# Shaping a nanobody against a DjlA N-terminal domain protein

The target is a co-chaperone DjlA N-terminal domain-containing protein from Alphaproteobacteria. The binder, a nanobody, is modelled against a site made of a short loop and neighbouring helices.

Target sequence: MTIQTPMTEQQVLIHLMLAMAAADEAISDAELSRVERLIDFLPVFENFPPEDLDIVTESFVELMSVEEGLDSLMTLLANTLPDELHETAYALAVEIAAADLTVTPEELHLLDMIRDFLKVDKLAAAAIERGARARFHKLPQ

Starting nanobody: QVQLVETGGGLVQPGGSLRLSCTASGFTIKYYPMTWYRQAPGKQRELVAVINPKDGSTNYTDSVRGRFTISRDNTKNMVYLQMNSLKPEDTAVYYCNVRNGNSWGQGTQVTVSS

In silico complex, binder last:
Amino acid sequence: MTIQTPMTEQQVLIHLMLAMAAADEAISDAELSRVERLIDFLPVFENFPPEDLDIVTESFVELMSVEEGLDSLMTLLANTLPDELHETAYALAVEIAAADLTVTPEELHLLDMIRDFLKVDKLAAAAIERGARARFHKLPQ
Amino acid sequence: QVQLVETGGGLVQPGGSLRLSCTASGFTIKYYPMTWYRQAPGKQRELVAVINPKDGSTNYTDSVRGRFTISRDNTKNMVYLQMNSLKPEDTAVYYCNVRNGNSWGQGTQVTVSS
């Protein structure tokens, strides 16, 4: 019998960001770089060892290799994250989605799942989405 | 942009050898099981070989076991298929991909005929 260490809040949040970034079967170099920048910058990732990202990325790819992987991730989010981090999780997901020029139907569905599983208030979700759109606006012609 | 390009195919006599190469760009292969598939005319695409990340363990379909060897070079972002003792039934277009991936390159044609 193998005893596994429970996933930390930081690791679960990184799994979430990778799930948003993985539009296809693989995470692009650009998407992984963006995840790295968020980990380096945001206070919720303070003291996360940068060398551990490889381990978490391997764990994520393994989790998503099975059909139930996304449902398992949502369950991990709901069970691992304290209430005060639910809006943070949603904000991270929106940040990754907003970096793309076009939000795909798959990304919209995933955002809906996160909102439902973490019970993010509708007004809070709209404010988070609006703030992200404001940050990624391009200069007018 | 995720891209896979297969090279090294050609015409070879039965019993001969070929080495196929797959160059990946836009993503890093080291996290993923990488696979070679093949598709013969009029047949469905079939799995040929898998190389797993981290421990490098491999698996092969029965018809090629002992004759084909999959390998990877994570620093060059490349996957290889060494094909020895080729038979006419190995004739196919060969593709590399992430295991269960949906993005396909053009493949490389292998033809084994006398």

All structures and binding outcomes here come from computation, not measurement. Residues are numbered sequentially along each chain, not by an antibody scheme. Each round mutates the template, meaning the best binder so far.

## Round 1: Phe27 to Tyr and Thr28 to Asn

If the binder carried these CDR1 mutations, would it bind more strongly? No, predicted binding would weaken greatly.

In the template, Phe27 rests against target Ala26 and Thr28 hydrogen-bonds to target Asp29. The variant has no reliable placement, so contacts cannot show which mutation is responsible.

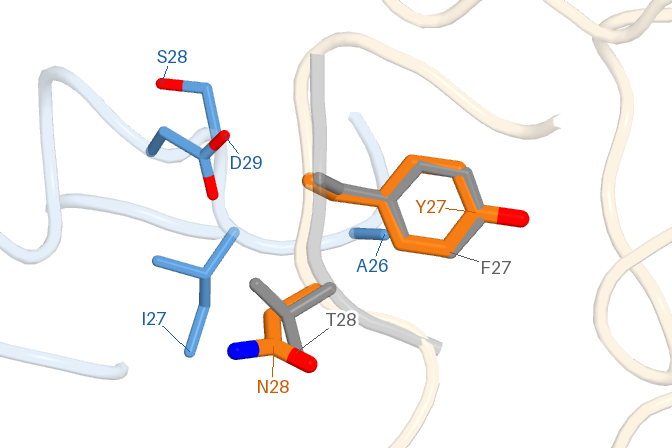
Phe27 to Tyr and Thr28 to Asn, with old side chains gray, new ones orange, and target Ala26, Ile27, Ser28 and Asp29 blue. The close-ups each come from a single predicted structure, whose polar contacts are dashed; a bond that most other predictions lack is treated as absent in the text.

## Round 2: Thr28 to Lys

Is this a gain-of-affinity mutation? Yes, predicted affinity improves.

The hydrogen bond to target Asp29 becomes a salt bridge. A positive side chain probably suits this carboxylate better than a neutral hydroxyl does. Lys28 joins the template.

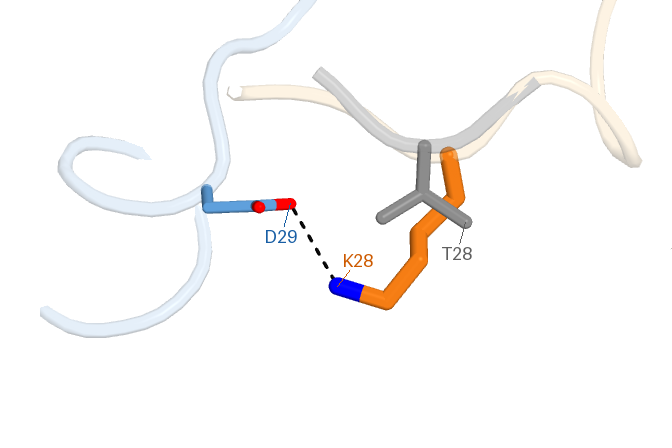
Thr28 to Lys beside target Asp29.

## Round 3: Lys28 to Glu and Tyr32 to Gly

Should this variant count as a downgrade from the template? Yes, a large predicted downgrade.

The model cannot place it confidently. Glu28 would bring negative charge toward target Asp29, while Gly32 lacks the CDR1 side chain that touches target Ala26 and Val61 and hydrogen-bonds to the Ile27 backbone. Either could be costly.

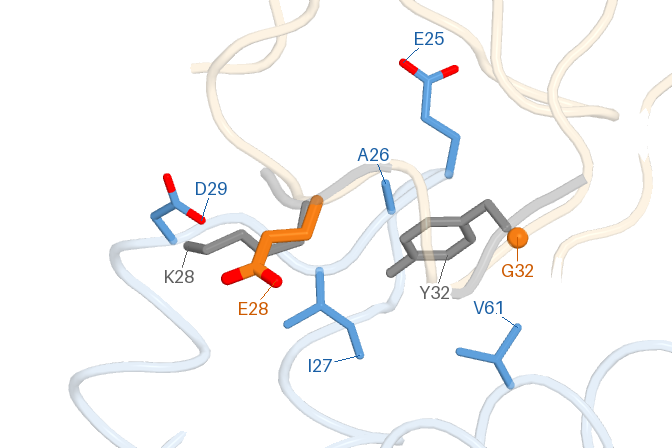
Lys28 to Glu and Tyr32 to Gly, laid onto the earlier pose, near target Ala26, Ile27, Asp29 and Val61.

## Round 4: Phe27 to Ile and Val98 to Ala

Would these mutations strengthen binding? No, computed binding falls sharply.

Binder Phe27 loses the ring that meets target Ala26, and Val98 in CDR3, which only grazes target Glu25, shrinks. Poorer packing is plausible, but no dependable pose is available to confirm it.

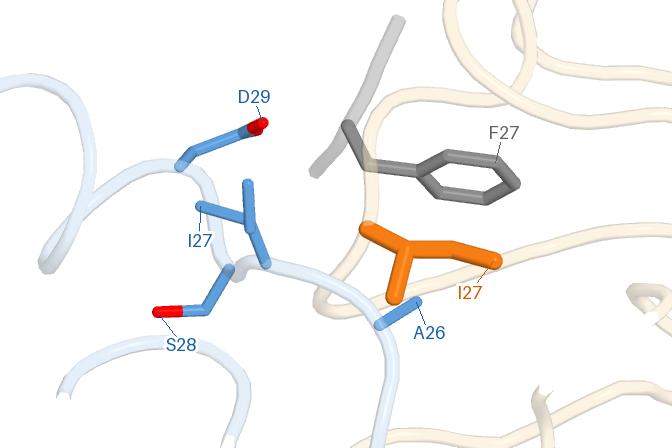
Phe27 to Ile beside target Ala26 through Asp29.

## Round 5: Lys28 to Trp and Gly101 to His

Does this pair raise affinity? No, it greatly reduces predicted affinity.

Trp28 cannot form the salt bridge to target Asp29, and His101 adds bulk in CDR3 where glycine hardly reaches target Glu25. The pose is uncertain, and the two effects cannot be separated.

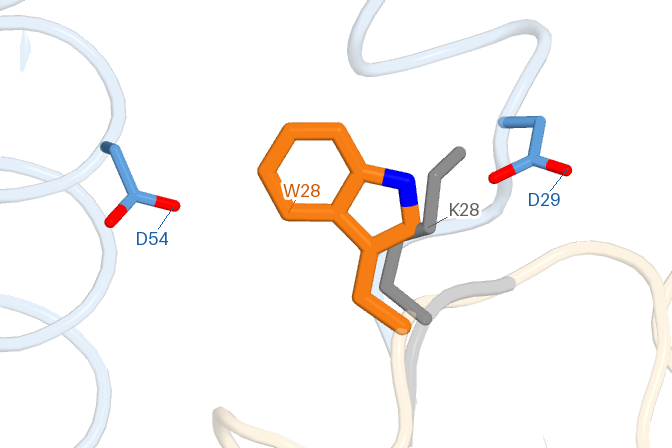
Lys28 to Trp, laid onto the earlier pose, with target Asp29 and Asp54.

## Round 6: Tyr31 to Glu

Is this a step down from the template? No, it is predicted to be essentially a lateral move.

Tyr31 in CDR1 hydrogen-bonds to target Asp54 and lies against Asp54, Thr57 and Glu58. The variant docks differently, with Glu31 making a backbone hydrogen bond to target Arg133. The tie therefore does not show that glutamate suits the original acidic patch. Tyr31 stays.

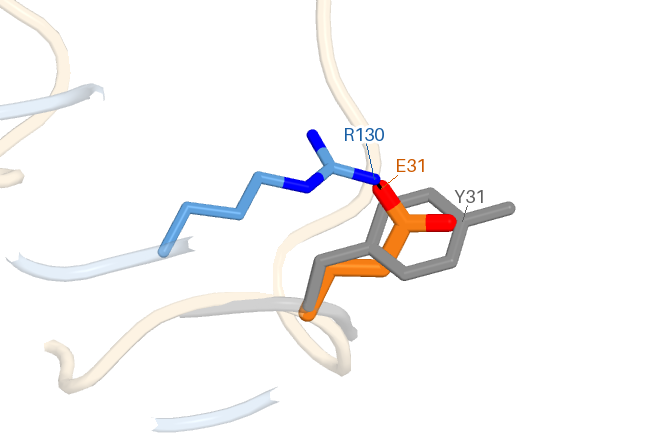
Tyr31 to Glu near target Arg130, with the old binder laid onto the new pose.

## Round 7: Phe27 to Asn

If the binder carried Asn27, would it hold more tightly? No, modelled binding would be far weaker.

A small polar amide replaces the ring beside target Ala26, and this alone leaves no trustworthy pose. The phenylalanine may both supply a nonpolar contact and support the shape of CDR1.

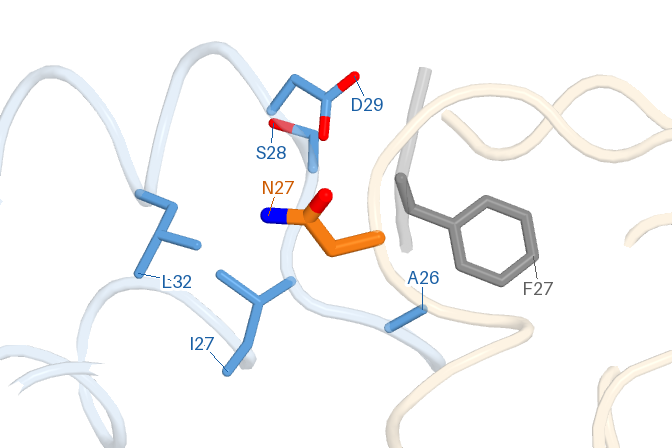
Phe27 to Asn, laid onto the earlier pose, with target Ala26 through Asp29 and Leu32.

## Round 8: Lys54 to Ile

Is this CDR2 mutation a gain for affinity? No, expected affinity drops steeply.

Binder Lys54 forms a salt bridge with target Glu62, which isoleucine cannot do. The variant finds no convincing placement, suggesting that this charge pair helps anchor the nanobody.

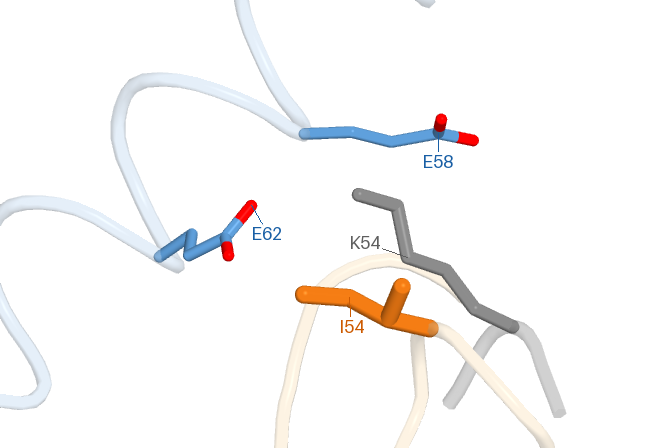
Lys54 to Ile with target Glu58 and Glu62.

## Round 9: Arg99 to Trp and Ser103 to Asn

Should this CDR3 variant be considered a downgrade? No, it is a predicted upgrade.

Arg99 has no consistent partner, whereas Trp99 lies against target Glu25, Phe60, Val61 and Met64 and hydrogen-bonds to Ser65. Binder Val98 also gains contact with target Ala26. Ser103's hydrogen bonds to target Glu25 give way to a glancing touch from Asn103. Covering the hydrophobic patch is the likelier source of the gain, though neither mutation is tested alone. Both enter the template.

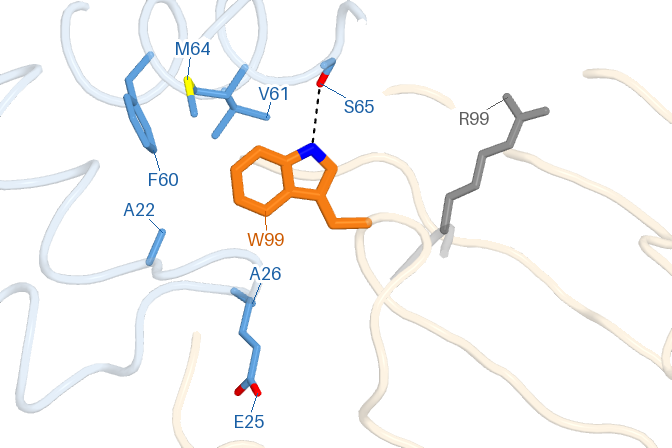
Arg99 to Trp among target Glu25, Phe60, Val61, Met64 and Ser65.

## Round 10: Tyr32 to Trp

Would a larger ring here make binding stronger? No, predicted binding becomes much weaker.

Binder Tyr32 fits against target Ala26 and Val61 while bonding to the Ile27 backbone. Tryptophan lacks the hydroxyl and may be too bulky, although the unresolved pose leaves this an inference.

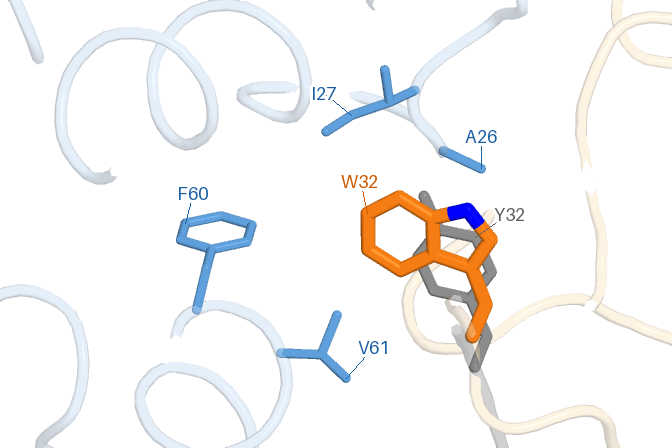
Tyr32 to Trp with target Ala26, Ile27, Phe60 and Val61.

## Round 11: Gly26 to Asn and Gly101 to Arg

Do these mutations increase affinity? Yes, computed affinity improves.

Asn26 in CDR1 keeps glycine's backbone-to-backbone hydrogen bond with target Asp29. Arg101 settles against target Glu25, where Gly101 has no stable contact. Binder Val2, in the framework, also gains contact with Glu25, while Trp99 trades that residue for target Ala22. Positive charge near the acidic loop may help, but neither mutation is isolated. Both are carried forward.

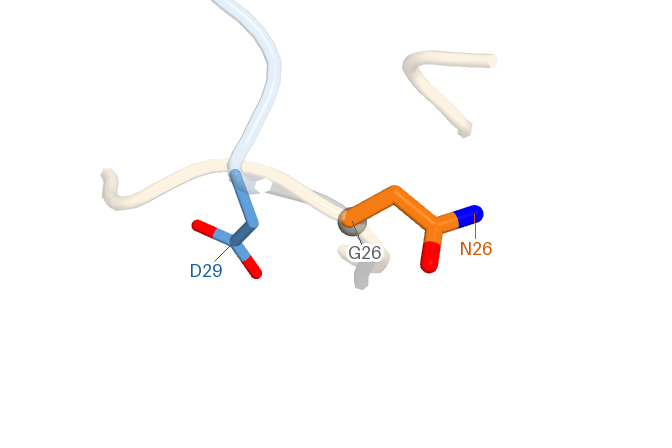
Gly26 to Asn beside target Asp29.

## Round 12: Arg101 to Phe

Does this variant fall below the template? Yes, the predicted downgrade is large.

Phe101 spreads over target Asp24, Glu25 and Ala26, where arginine meets only Glu25. However, binder Trp99 loses target Ala22 and Ala26, and Asn103 loses the hydrogen bond it makes to Glu25 in the current template. A nonpolar ring probably suits this acidic loop poorly and unsettles its neighbours.

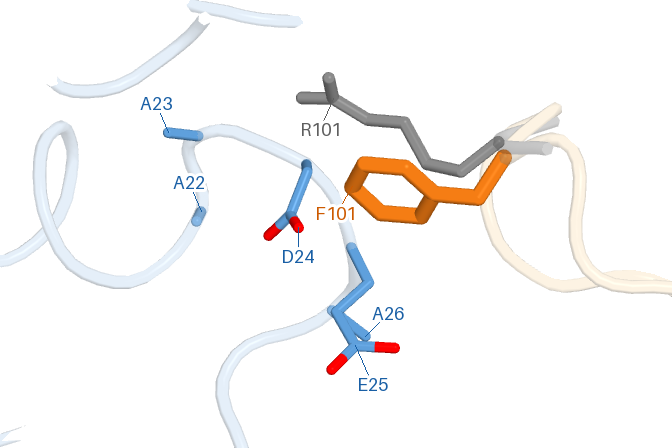
Arg101 to Phe beside target Ala22 through Ala26.

## Round 13: Asn26 to Gly and Tyr32 to Phe

With these mutations, would binding get stronger? No, it is expected to weaken substantially.

Gly26 retains the backbone bond to target Asp29. Phe32 touches target Ala26, Ile27 and Val61 but cannot hydrogen-bond to Ile27. Binder Phe27 and Trp99 also lose target Ala26, and Val2 loses Glu25. The missing hydroxyl is a plausible cause, though the return to glycine may contribute.

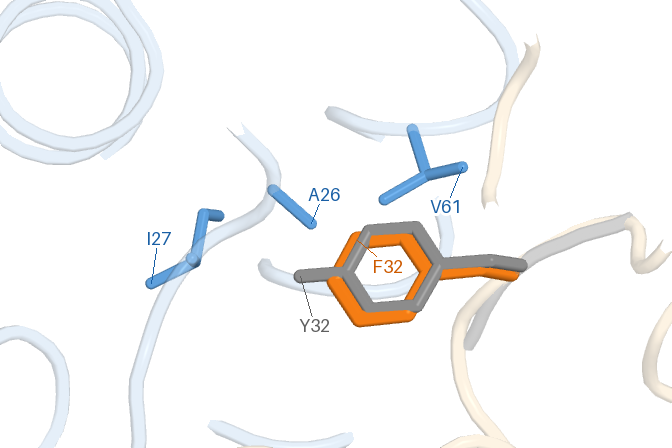
Tyr32 to Phe with target Ala26, Ile27 and Val61.

## Round 14: Lys28 to Met and Pro33 to Asp

Is this a gain-of-affinity pair? No, modelled affinity is far lower.

Met28 lacks the charge that pairs with target Asp29, and Asp33 replaces a CDR1 proline that just brushes target Val61. No reliable pose emerges to apportion the loss.

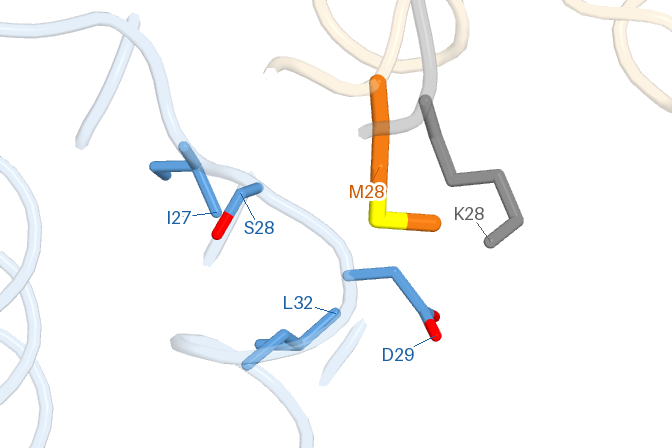
Lys28 to Met with target Ile27, Ser28, Asp29 and Leu32.

## Round 15: Asn103 to Thr

Should this mutation be counted as a downgrade? No, predicted binding is about the same.

Both residues hydrogen-bond to target Glu25, so either small polar side chain seems adequate. The template keeps Asn103.

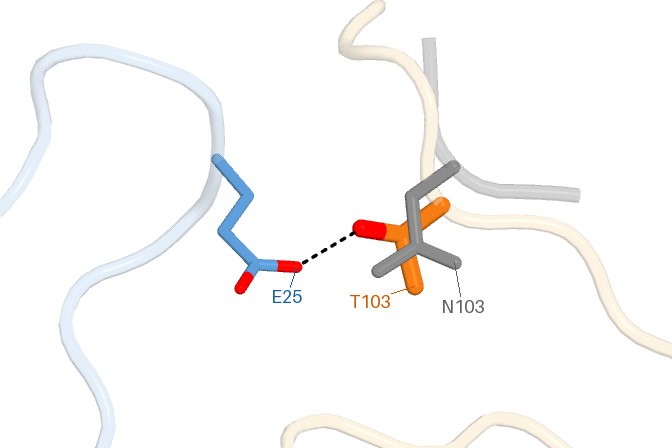
Asn103 to Thr beside target Glu25.

## Round 16: Pro33 to Asp

If the binder carried Asp33 alone, would binding strengthen? No, the prediction is that it weakens.

Proline's light touch on target Val61 disappears, and aspartate finds no lasting partner. That small change hardly explains the result, so loop flexibility or charge repulsion may matter. Pro33 stays. The larger loss in round 14 suggests that Met28 carries its own cost.

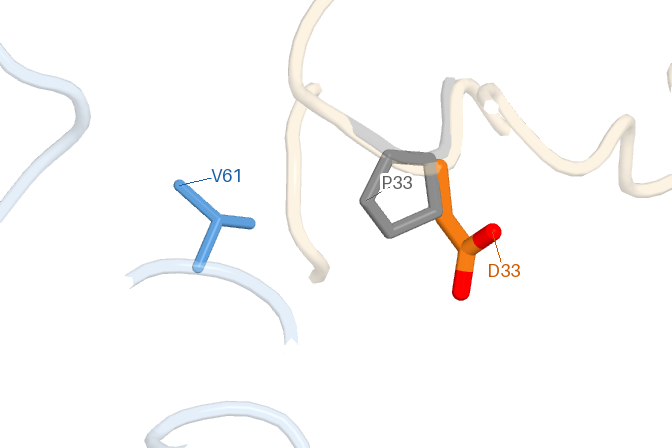
Pro33 to Asp near target Val61.

## The resulting design

The best design is the one from round 11, with predicted binding far better than the start. It carries Gly26 to Asn, Thr28 to Lys, Arg99 to Trp, Gly101 to Arg and Ser103 to Asn.

Final nanobody: QVQLVETGGGLVQPGGSLRLSCTASNFKIKYYPMTWYRQAPGKQRELVAVINPKDGSTNYTDSVRGRFTISRDNTKNMVYLQMNSLKPEDTAVYYCNVWNRNNWGQGTQVTVSS

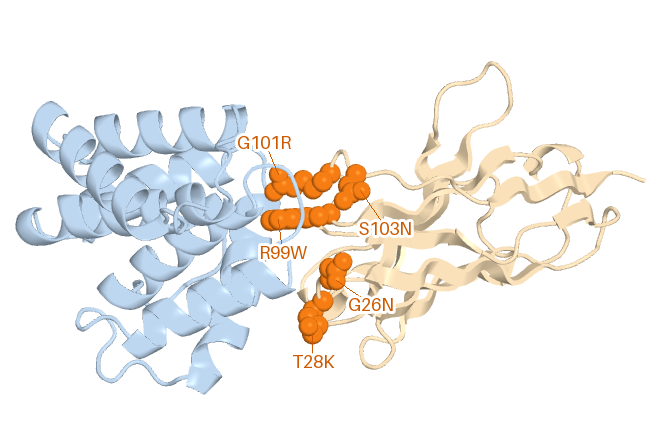
The whole final complex, with the target pale blue, the binder pale orange and side chains that differ from the start as orange spheres.

## What this target wants from a binder

The predictions favor positive side chains facing the target's acids: binder Lys28 at Asp29, Lys30 at Asp54, Lys54 at Glu62 and Arg101 at Glu25. Of these, Lys30 is untested by mutation.

They also favor particular aromatics. Binder Phe27 meets target Ala26, Tyr32 combines packing with a hydrogen bond to the target's Ile27 backbone, and Trp99 covers target Phe60, Val61 and Met64. Binder Tyr31 lines the helix around target Thr57, although glutamate does about as well in another pose. Position 26 bonds through its backbone, and position 103 accepts Asn or Thr.

The predictions argue against removing the positive charge at binder positions 28, 54 or 101, replacing Phe27 or Tyr32 even with similar rings, and putting aspartate at 33, though some of these warnings rest on paired mutations.